# Antibody loops against a bacterial acyl carrier protein

The site considered here on a bacterial acyl carrier protein poses a problem of mixed chemistry. Acidic and polar side chains lie beside hydrophobic ones along helices and an adjoining loop, so a binder has to cover nonpolar surface without stranding the polar groups next to it.

Target sequence: MQDFPIEELYRIMSEVFMQYDFAFRPDMGAKDVPGWDSLNHSVLMMDIGNATGVDLSPEETAKLPSIGALHALILERMAQLG

Starting antibody Fv: VH: QVQLQESGPGLVKPSETLSLTCTVSGGSLSDGFNYWGWIRQPPGKGLEWIGSIDAMEVTYYNPSLKSRVTISVDTSKNQFSLKMNSMTAADTAVYYCARPQFIIIGAPRRIFLSILDYWGQGTLVTVSS VL: QSALTQPPSVSGAPGQRVAISCTGSSAYIGSGNPVHWYQQLPRTAPKLLIYGNNQRPSGVPDRFSGSQSGTSASLVITGLQPEDEADYFCQSYDRSLHTHVFGTGTKVTVL

This is the structural model for those sequences.
């Protein structure tokens, strides 16, 4: 039932953070990823919205503990669009 | 409306560490996605960006000052702080805290604007024996 | 050396036009790096005057205008008023370096 694999999230993140050789992992938080500051977080939410149709608040998603948690939220919100 | 106020000593001895605090009111450091920054202006001279910290505690520093500057945040007190080591007479300046506003124009080719529309009143720091 | 250079001073009589240049390398002007302008009255913090090369915030009179071409930006004041006597600074931002860069500043004197 998932039509947004975590690898697609990694691709979006690589473009936003300009990290083309970085190995993302689901347990990473923002402080583990070079270039993940407040501005780029807002850009990331915009690009996720463009790719999935899900509107994510930069403020609420900044509190998420990991990339995996962000991915799970995206999938949850995509299911609600249904 | 967000307001910024600097506090700290007005006099620092050479070689010692400057410590300044900016208190934010009318808003929260953890609300929104803004950078919080420090700027200085020697008397009669121009403005110099010192560095910034955001709500995710990512810091960026002016390369010429990076070795002696630390910016930190205390969200429980709604404050952010500047420490600058090894002060000299050349560091005498008015120190401002500020909140840059970022504006993103265009898609997919984005243009990023960072404007400084929120400034504290400034505090003079004199470095003197 | 400063990354953004402005003339140290310009002057004009009331009602005249003055222009202030801001020049820098392509790293700071002209490669998707808009220029912003600030007015600083004595013993006050700078106030935003022009952003995004040519946009005026609410409350800024239309006699202030800005432009950018190549690696140079310009602030123009028409109809110069005595209250325009102040210091004026340009500024750009480099997202990749996360750097705010200010011009050297220009004092405008109203004769």
């Amino acid at each position: 039932m998932q039509d947004f694999p975590i690898e697609e999230l990694y691709r979006i993140m690589s473009e936003v953070f300009m990290q083309y050789d970085f190995a993302f992992r689901p347990d990473m938080g923002a402080k583990d990823v070079p270039g993940w500051d407040s501005l780029n977080h807002s850009v990331l939410m915009m690009d996720i919205g463009n790719a999935t149709g899900v509107d994510l608040s930069p403020e609420e998603t900044a509190k998420l503990p990991s990339i995996g948690a962000l991915h799970a939220l995206i999938l949850e919100r995509m299911a609600q669009l249904g | 409306q967000v307001q910024l106020q600097e506090s700290g000593p007005g006099l620092v001895k050479p070689s010692e560490t400057l410590s300044l605090t900016c208190t934010v009111s009318g808003g929260s450091l953890s609300d929104g996605f803004n950078y919080w920054g420090w700027i200085r202006q020697p008397p009669g001279k121009g403005l110099e960006w010192i560095g910034s910290i955001d709500a995710m505690e990512v810091t960026y520093y002016n390369p010429s000052l990076k070795s002696r500057v630390t910016i930190s945040v205390d969200t429980s007190k709604n404050q952010f702080s500047l420490k600058m080591n090894s002060m000299t007479a050349a560091d005498t300046a008015v120190y401002y805290c500020a909140r840059p506003q970022f504006i993103i124009i265009g898609a997919p080719r984005r243009i990023f604007l960072s404007i400084l529309d929120y400034w504290g009143q400034g505090t003079l720091v004199t470095v003197s024996s | 050396q400063s990354a953004l250079t402005q003339p140290p001073s310009v002057s004009g009589a009331p009602g005249q036009r003055v222009a202030i240049s801001c020049t820098g390398s392509s790293a700071y002007i002209g490669s998707g790096n808009p220029v912003h302008w600030y007015q600083q009255l004595p013993r006050t913090a700078p106030k935003l005057l022009i952003y995004g090369n040519n946009q005026r915030p609410s409350g800024v009179p239309d006699r202030f205008s800005g432009s950018q071409s190549g690696t140079s930006a310009s602030l123009v004041i028409t109809g110069l008023q005595p209250e325009d006597e102040a210091d004026y600074f340009c500024q750009s931002y480099d997202r990749s370096l996360h750097t705010h860069v200010f011009g050297t500043g220009t004092k405008v004197t109203v004769l």

All structures and outcomes described here are model predictions, plausible but never verified by experiment. Numbering runs sequentially along each chain. Binder residues are labelled VH or VL, and unlabelled residues belong to the target.

Each mutant was made from, and compared with, the best design so far, called the baseline. The first baseline was the starting Fv, which the model could not place reliably on the target.

## 1. VL R95K

As a result of VL R95K, predicted affinity was neither appreciably gained nor lost. This CDR-L3 replacement kept the positive charge while exchanging a guanidinium group for an amine. Neither version had a trustworthy binding mode, and the baseline stayed as it was.

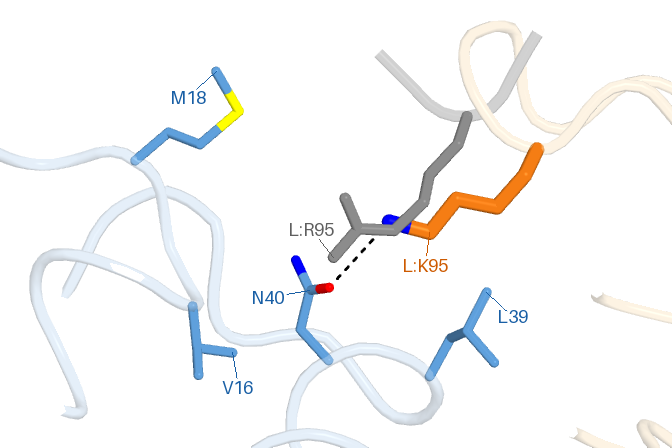
VL R95K is shown with target V16, M18, L39 and N40, with the old side chain gray, the new one orange and target residues blue, as in all close-ups. Each close-up shows one of several predicted models, with close polar atoms joined by dashes; the description keeps to bonds found in a majority of the models.

## 2. VH F33V and VH D54Q

Relative to the baseline, VH F33V with VH D54Q lowered predicted affinity. An aromatic ring in CDR-H1 became a small branched group, and CDR-H2 lost a negative charge. The placement remained uncertain, neither replacement could be blamed individually, and both were dropped.

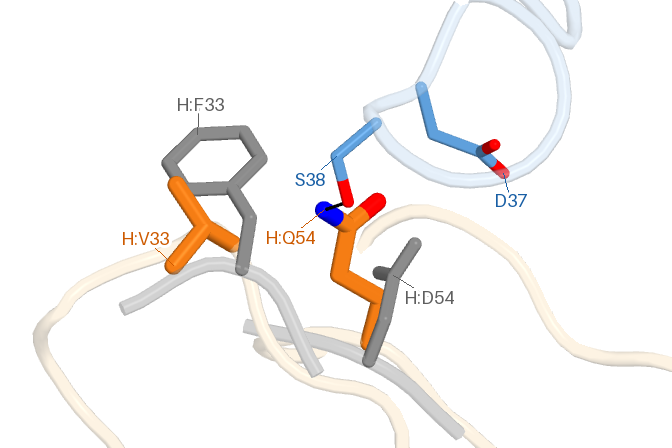
VH F33V and VH D54Q are shown with target D37 and S38, the old binder laid onto the new pose.

## 3. VH G32H and VH D54Q

Introducing VH G32H and VH D54Q lowered modelled affinity. A flexible CDR-H1 glycine acquired a ring, alongside the same neutralization in CDR-H2. VH D54Q had now appeared in both rejected pairs, but it had not been tested alone, and there were no dependable contacts to implicate it.

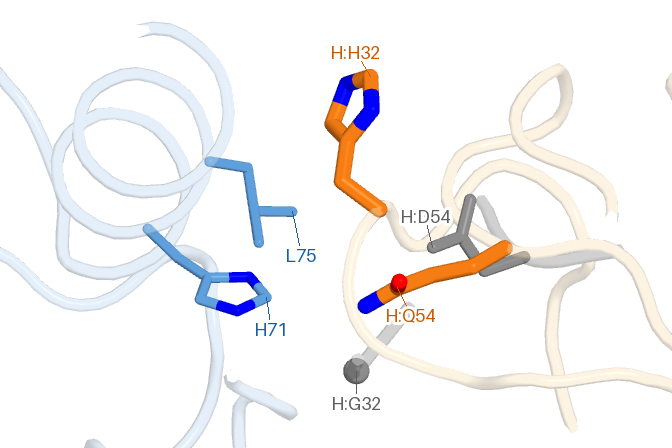
VH D54Q and VH G32H are shown with target H71 and L75, the old binder laid onto the new pose.

## 4. VL H98S

With VL H98S, predicted affinity was essentially unchanged. Swapping an imidazole for a small hydroxyl group in CDR-L3 left the binding mode unresolved, and the replacement was not kept.

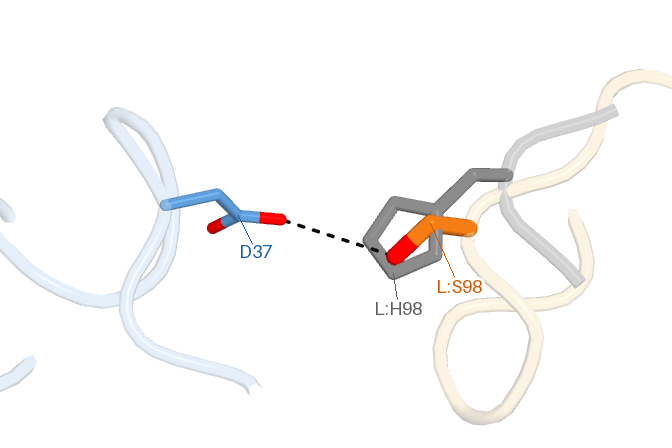
VL H98S is shown with target D37.

## 5. VH I104L and VL R95K

Against the baseline, VH I104L with VL R95K reduced computed affinity, and the pair was discarded. Because the lysine alone had been neutral, the shifted side-chain branch in CDR-H3 was the likelier cause. The orientation was too uncertain to show why.

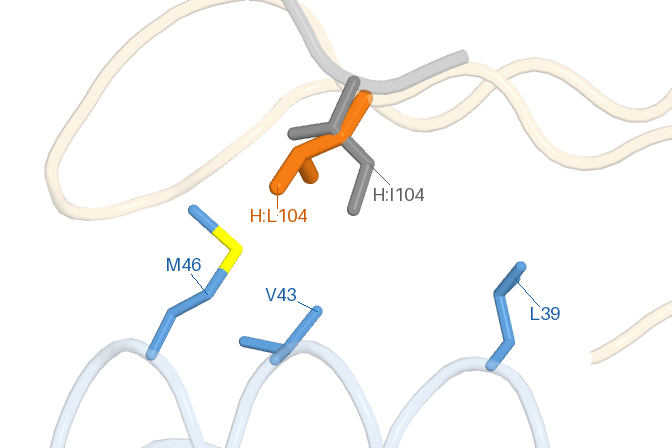
VH I104L is shown with target L39, V43 and M46.

## 6. VH R110G

Introducing VH R110G lowered predicted affinity, so the arginine stayed. Glycine removed a long cationic side chain from CDR-H3 and allowed more backbone freedom. Losing a positive charge might matter against an acidic target, although no reliable contacts were available to confirm this.

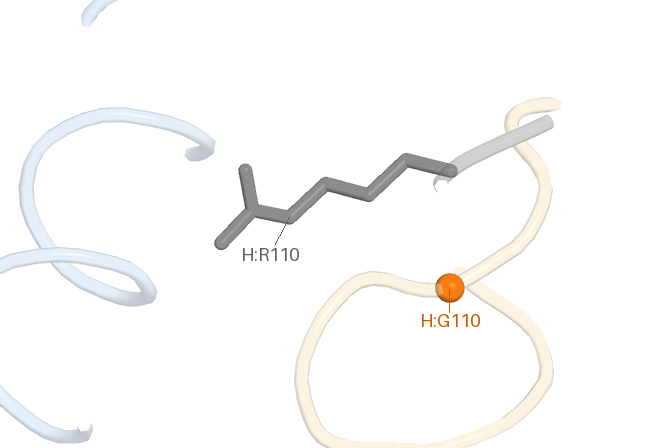
VH R110G is shown with the old binder laid onto the new pose and no target residue close enough to be drawn.

## 7. VH G32K and VH M56Y

As a result of VH G32K and VH M56Y, predicted affinity was lost. Lysine added length and charge to CDR-H1, while tyrosine put a rigid ring in place of a pliable CDR-H2 side chain. The mutant found no convincing placement to explain the decline and was set aside.

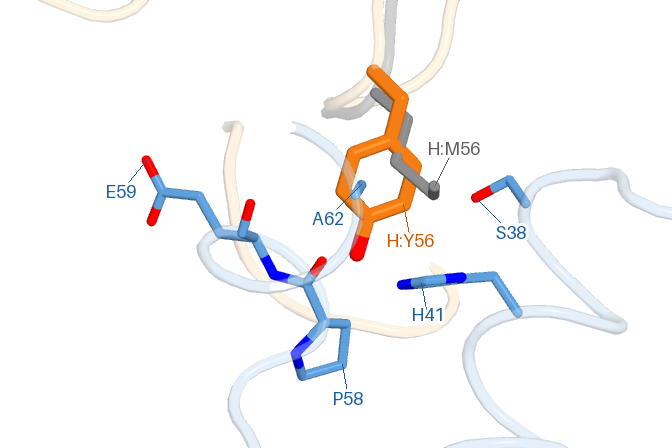
VH M56Y is shown with target S38, H41, P58, E59 and A62, the old binder laid onto the new pose.

## 8. VH N34R and VH R110L

Compared with the baseline, VH N34R with VH R110L lowered modelled affinity. The pair preserved net charge by adding an arginine to CDR-H1 and removing one from CDR-H3. Where the charge sat may therefore have mattered, but the two effects were inseparable and the docking stayed ambiguous. Neither replacement was retained.

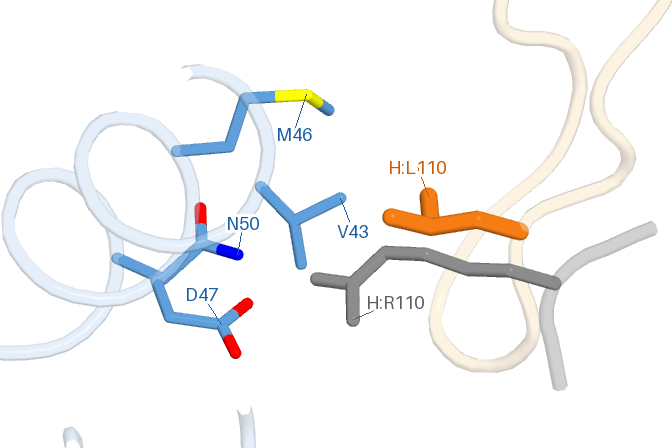
VH R110L is shown with target V43, M46, D47 and N50.

## 9. VH F33L

Introducing VH F33L raised predicted affinity. Where the phenylalanine version had no reliable placement, the mutant settled onto the target with this CDR-H1 leucine against P58 and E59. A smaller, nonplanar hydrophobic group may have fitted the proline ring and the glutamate's methylene groups more easily. This mutant became the baseline.

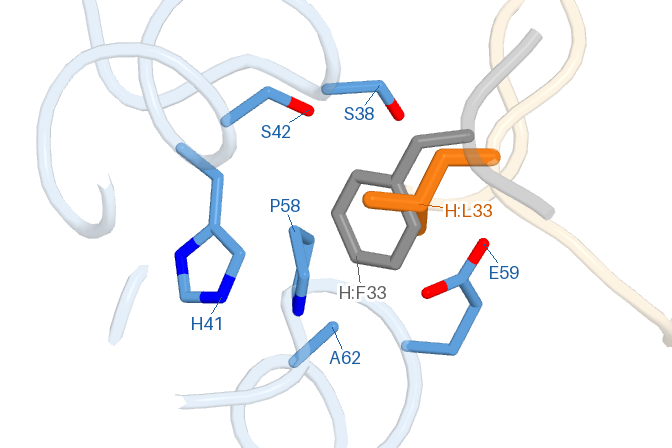
VH F33L is shown with target S38, H41, S42, P58, E59 and A62.

## 10. VH Y35W

As a result of VH Y35W, predicted affinity was gained. The CDR-H1 tyrosine had rested against S38 and L39 and hydrogen-bonded to the L39 backbone. Tryptophan lay against D37 and L39 and hydrogen-bonded to S38 instead. Its broad ring with an NH donor plausibly suited this junction of polar and hydrophobic surface.

The surrounding contacts shifted too. VH M56 reached S38, and VL R95 gained a salt bridge with D37 and contact with L39, while VH I104 lost touch with L39. The tryptophan was carried forward with VH F33L.

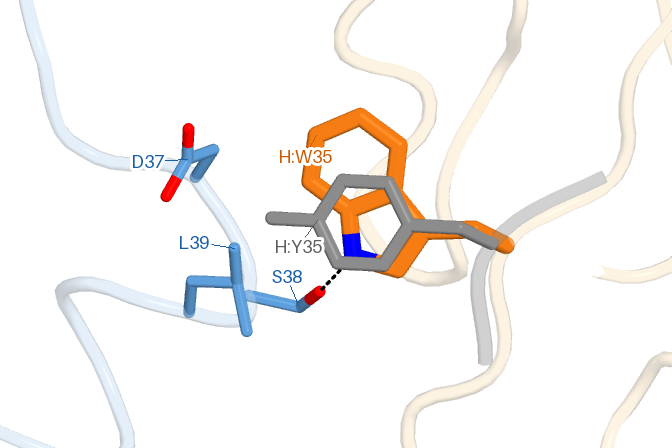
VH Y35W is shown with target D37, S38 and L39.

## 11. VH D54L and VH R110T

Relative to the new baseline, VH D54L with VH R110T sharply lowered predicted affinity. VH D54 had nestled against S38 and hydrogen-bonded to both its side chain and backbone, despite the nearby like charge of D37. VH R110 had covered V43 and formed a salt bridge with D47.

Leucine could not supply those hydrogen bonds, nor threonine that salt bridge, and the mutant no longer docked reliably. Either loss may have outweighed any relief of repulsion from D37. Both original residues stayed.

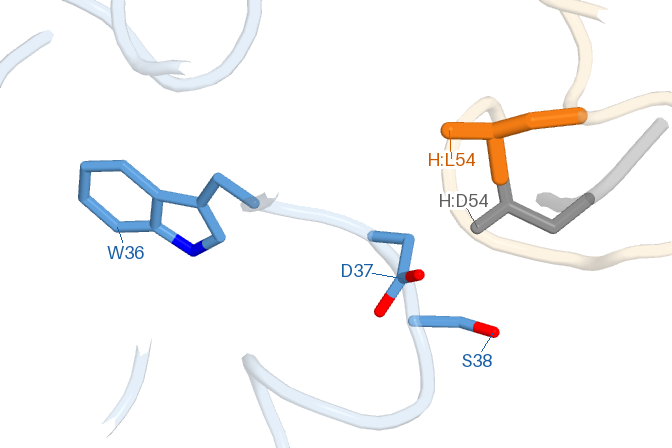
VH D54L is shown with target W36, D37 and S38.

## 12. VH L33N

Introducing VH L33N greatly lowered computed affinity. Leucine had lain against S38, P58 and E59, whereas asparagine only grazed S42, and VH W35 also lost its contact with L39. Since the two side chains are similar in size, polarity was the likely problem. Taken with the earlier phenylalanine, this suggested a preference for a medium-sized hydrophobic group, and leucine was kept.

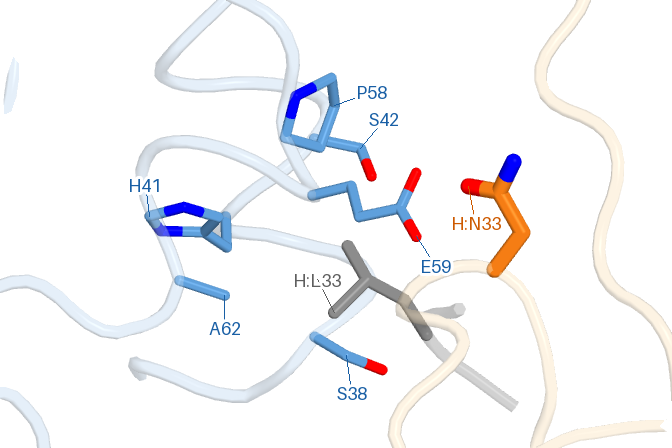
VH L33N is shown with target S38, H41, S42, P58, E59 and A62.

## 13. VH G32R

As a result of VH G32R, predicted affinity fell steeply. Glycine had made only glancing contact with E59. Arginine could in principle have paired with that acid, but the mutant lost its defined binding mode and was rejected. The loop may have needed glycine's small size or backbone freedom, a reading consistent with the earlier pairs that put histidine or lysine here.

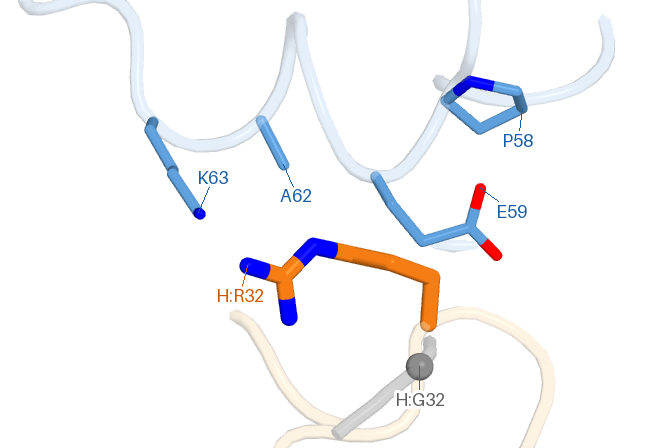
VH G32R is shown with target P58, E59, A62 and K63.

## 14. VH Y60M

Against the baseline, VH Y60M lowered modelled affinity by a wide margin. The CDR-H2 tyrosine had both leaned on D37 and hydrogen-bonded to it. Methionine, which has no donor for a carboxylate, merely brushed that residue, and VH L33 lost contact with E59. The ring and hydroxyl probably helped hold the binder in register, and tyrosine remained.

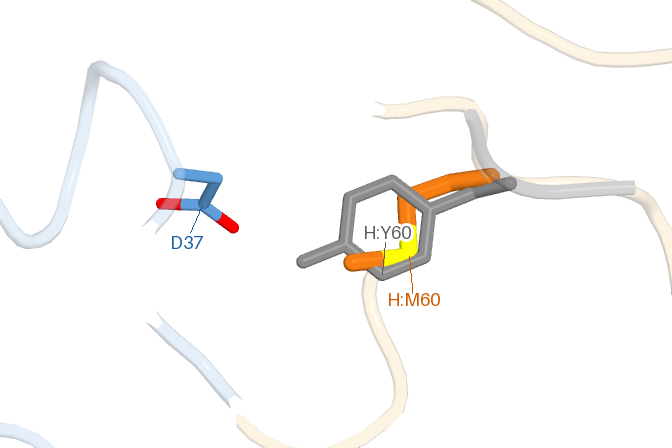
VH Y60M is shown with target D37.

## 15. VL R95S

Introducing VL R95S caused a large drop in predicted affinity. Arginine had formed a salt bridge with D37, lain along L39 and hydrogen-bonded to N40. Serine made no persistent contact with the target, presumably because it was too short to reach and carried no charge. The baseline was unchanged.

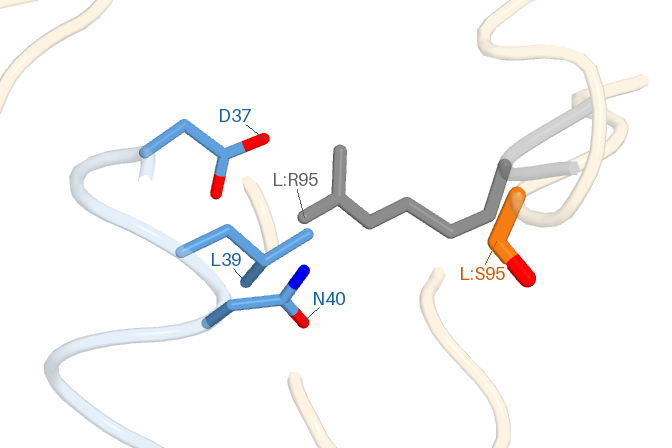
VL R95S is shown with target D37, L39 and N40.

## 16. VH P100A and VL R95K

As a result of VH P100A and VL R95K, predicted affinity was gained. Lysine gave up the D37 salt bridge but kept the L39 contact and the N40 hydrogen bond, suggesting that a long side chain with a terminal donor sufficed. Neither proline nor alanine at VH 100 touched the target steadily, so any effect there was probably indirect, through the shape of CDR-H3.

Elsewhere, the VH G32 backbone gained a hydrogen bond to S38 and VH I104 returned to L39, while VH L33 drew away from S38, P58 and E59. VL R95K had been neutral alone, but only in the starting Fv, so neither replacement could take the credit. Both entered the baseline.

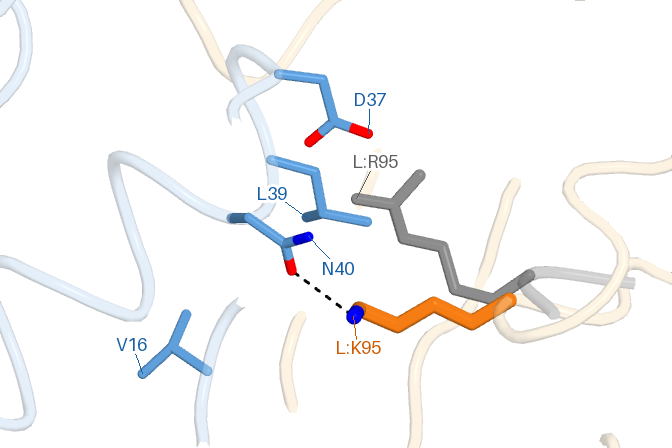
VL R95K is shown with target V16, D37, L39 and N40.

## 17. VH I104F

Compared with that baseline, VH I104F severely lowered predicted affinity. Isoleucine had fitted against L39 and M46, whereas the phenylalanine mutant could not be placed with confidence and was discarded. Because the earlier pair containing leucine here had also fared worse, isoleucine's particular branched shape may have mattered beyond its hydrophobicity.

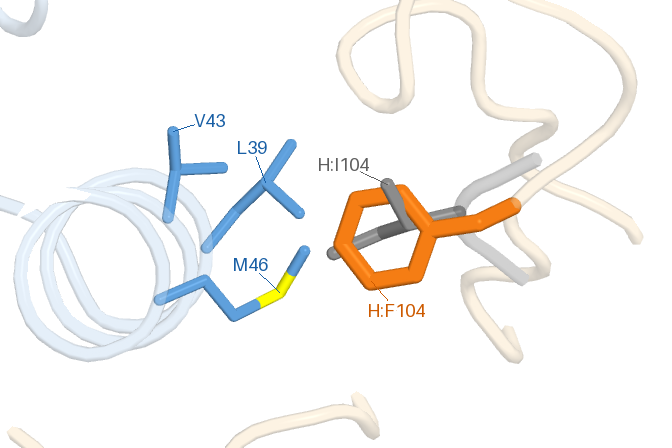
VH I104F is shown with target L39, V43 and M46.

## What the predictions favored at this site

The best design carried VH F33L, VH Y35W, VH P100A and VL R95K. It had a confidently modelled interface and far higher predicted affinity than the starting Fv.

Final sequence: VH: QVQLQESGPGLVKPSETLSLTCTVSGGSLSDGLNWWGWIRQPPGKGLEWIGSIDAMEVTYYNPSLKSRVTISVDTSKNQFSLKMNSMTAADTAVYYCARAQFIIIGAPRRIFLSILDYWGQGTLVTVSS VL: QSALTQPPSVSGAPGQRVAISCTGSSAYIGSGNPVHWYQQLPRTAPKLLIYGNNQRPSGVPDRFSGSQSGTSASLVITGLQPEDEADYFCQSYDKSLHTHVFGTGTKVTVL

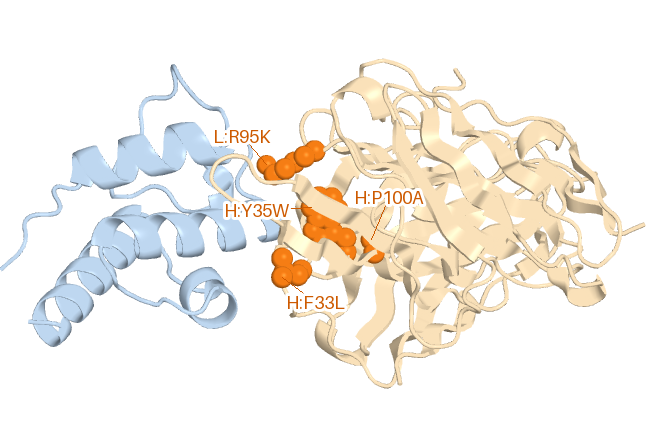
The whole final complex is shown with the target pale blue, the binder pale orange and the side chains that differ from the start as orange spheres.

Around D37 and S38, the predictions favored well-placed hydrogen-bonding groups. Tyrosine at VH 60 engaged D37, while tryptophan at VH 35, aspartate at VH 54 and the backbone of VH G32 engaged S38. VH M56 and VH V58 added nonpolar cover.

Over L39, V43 and M46, they favored hydrophobic side chains, led by isoleucine at VH 104 and supported by VH W35 and by VH F102 and VH F112, neither of which was varied. Long cationic residues suited the edges of this patch, with arginine at VH 110 reaching D47 and lysine at VL 95 reaching N40. Leucine was preferred at VH 33, although its direct contacts did not persist in the final design.

The predictions argued against large side chains at VH 32, asparagine or phenylalanine at VH 33, methionine at VH 60, an aromatic ring at VH 104 and short side chains at VL 95 or VH 110. Every mutant that replaced VH D54 also fared worse, though always with a second replacement, so its closeness to D37 was not sufficient reason to remove it.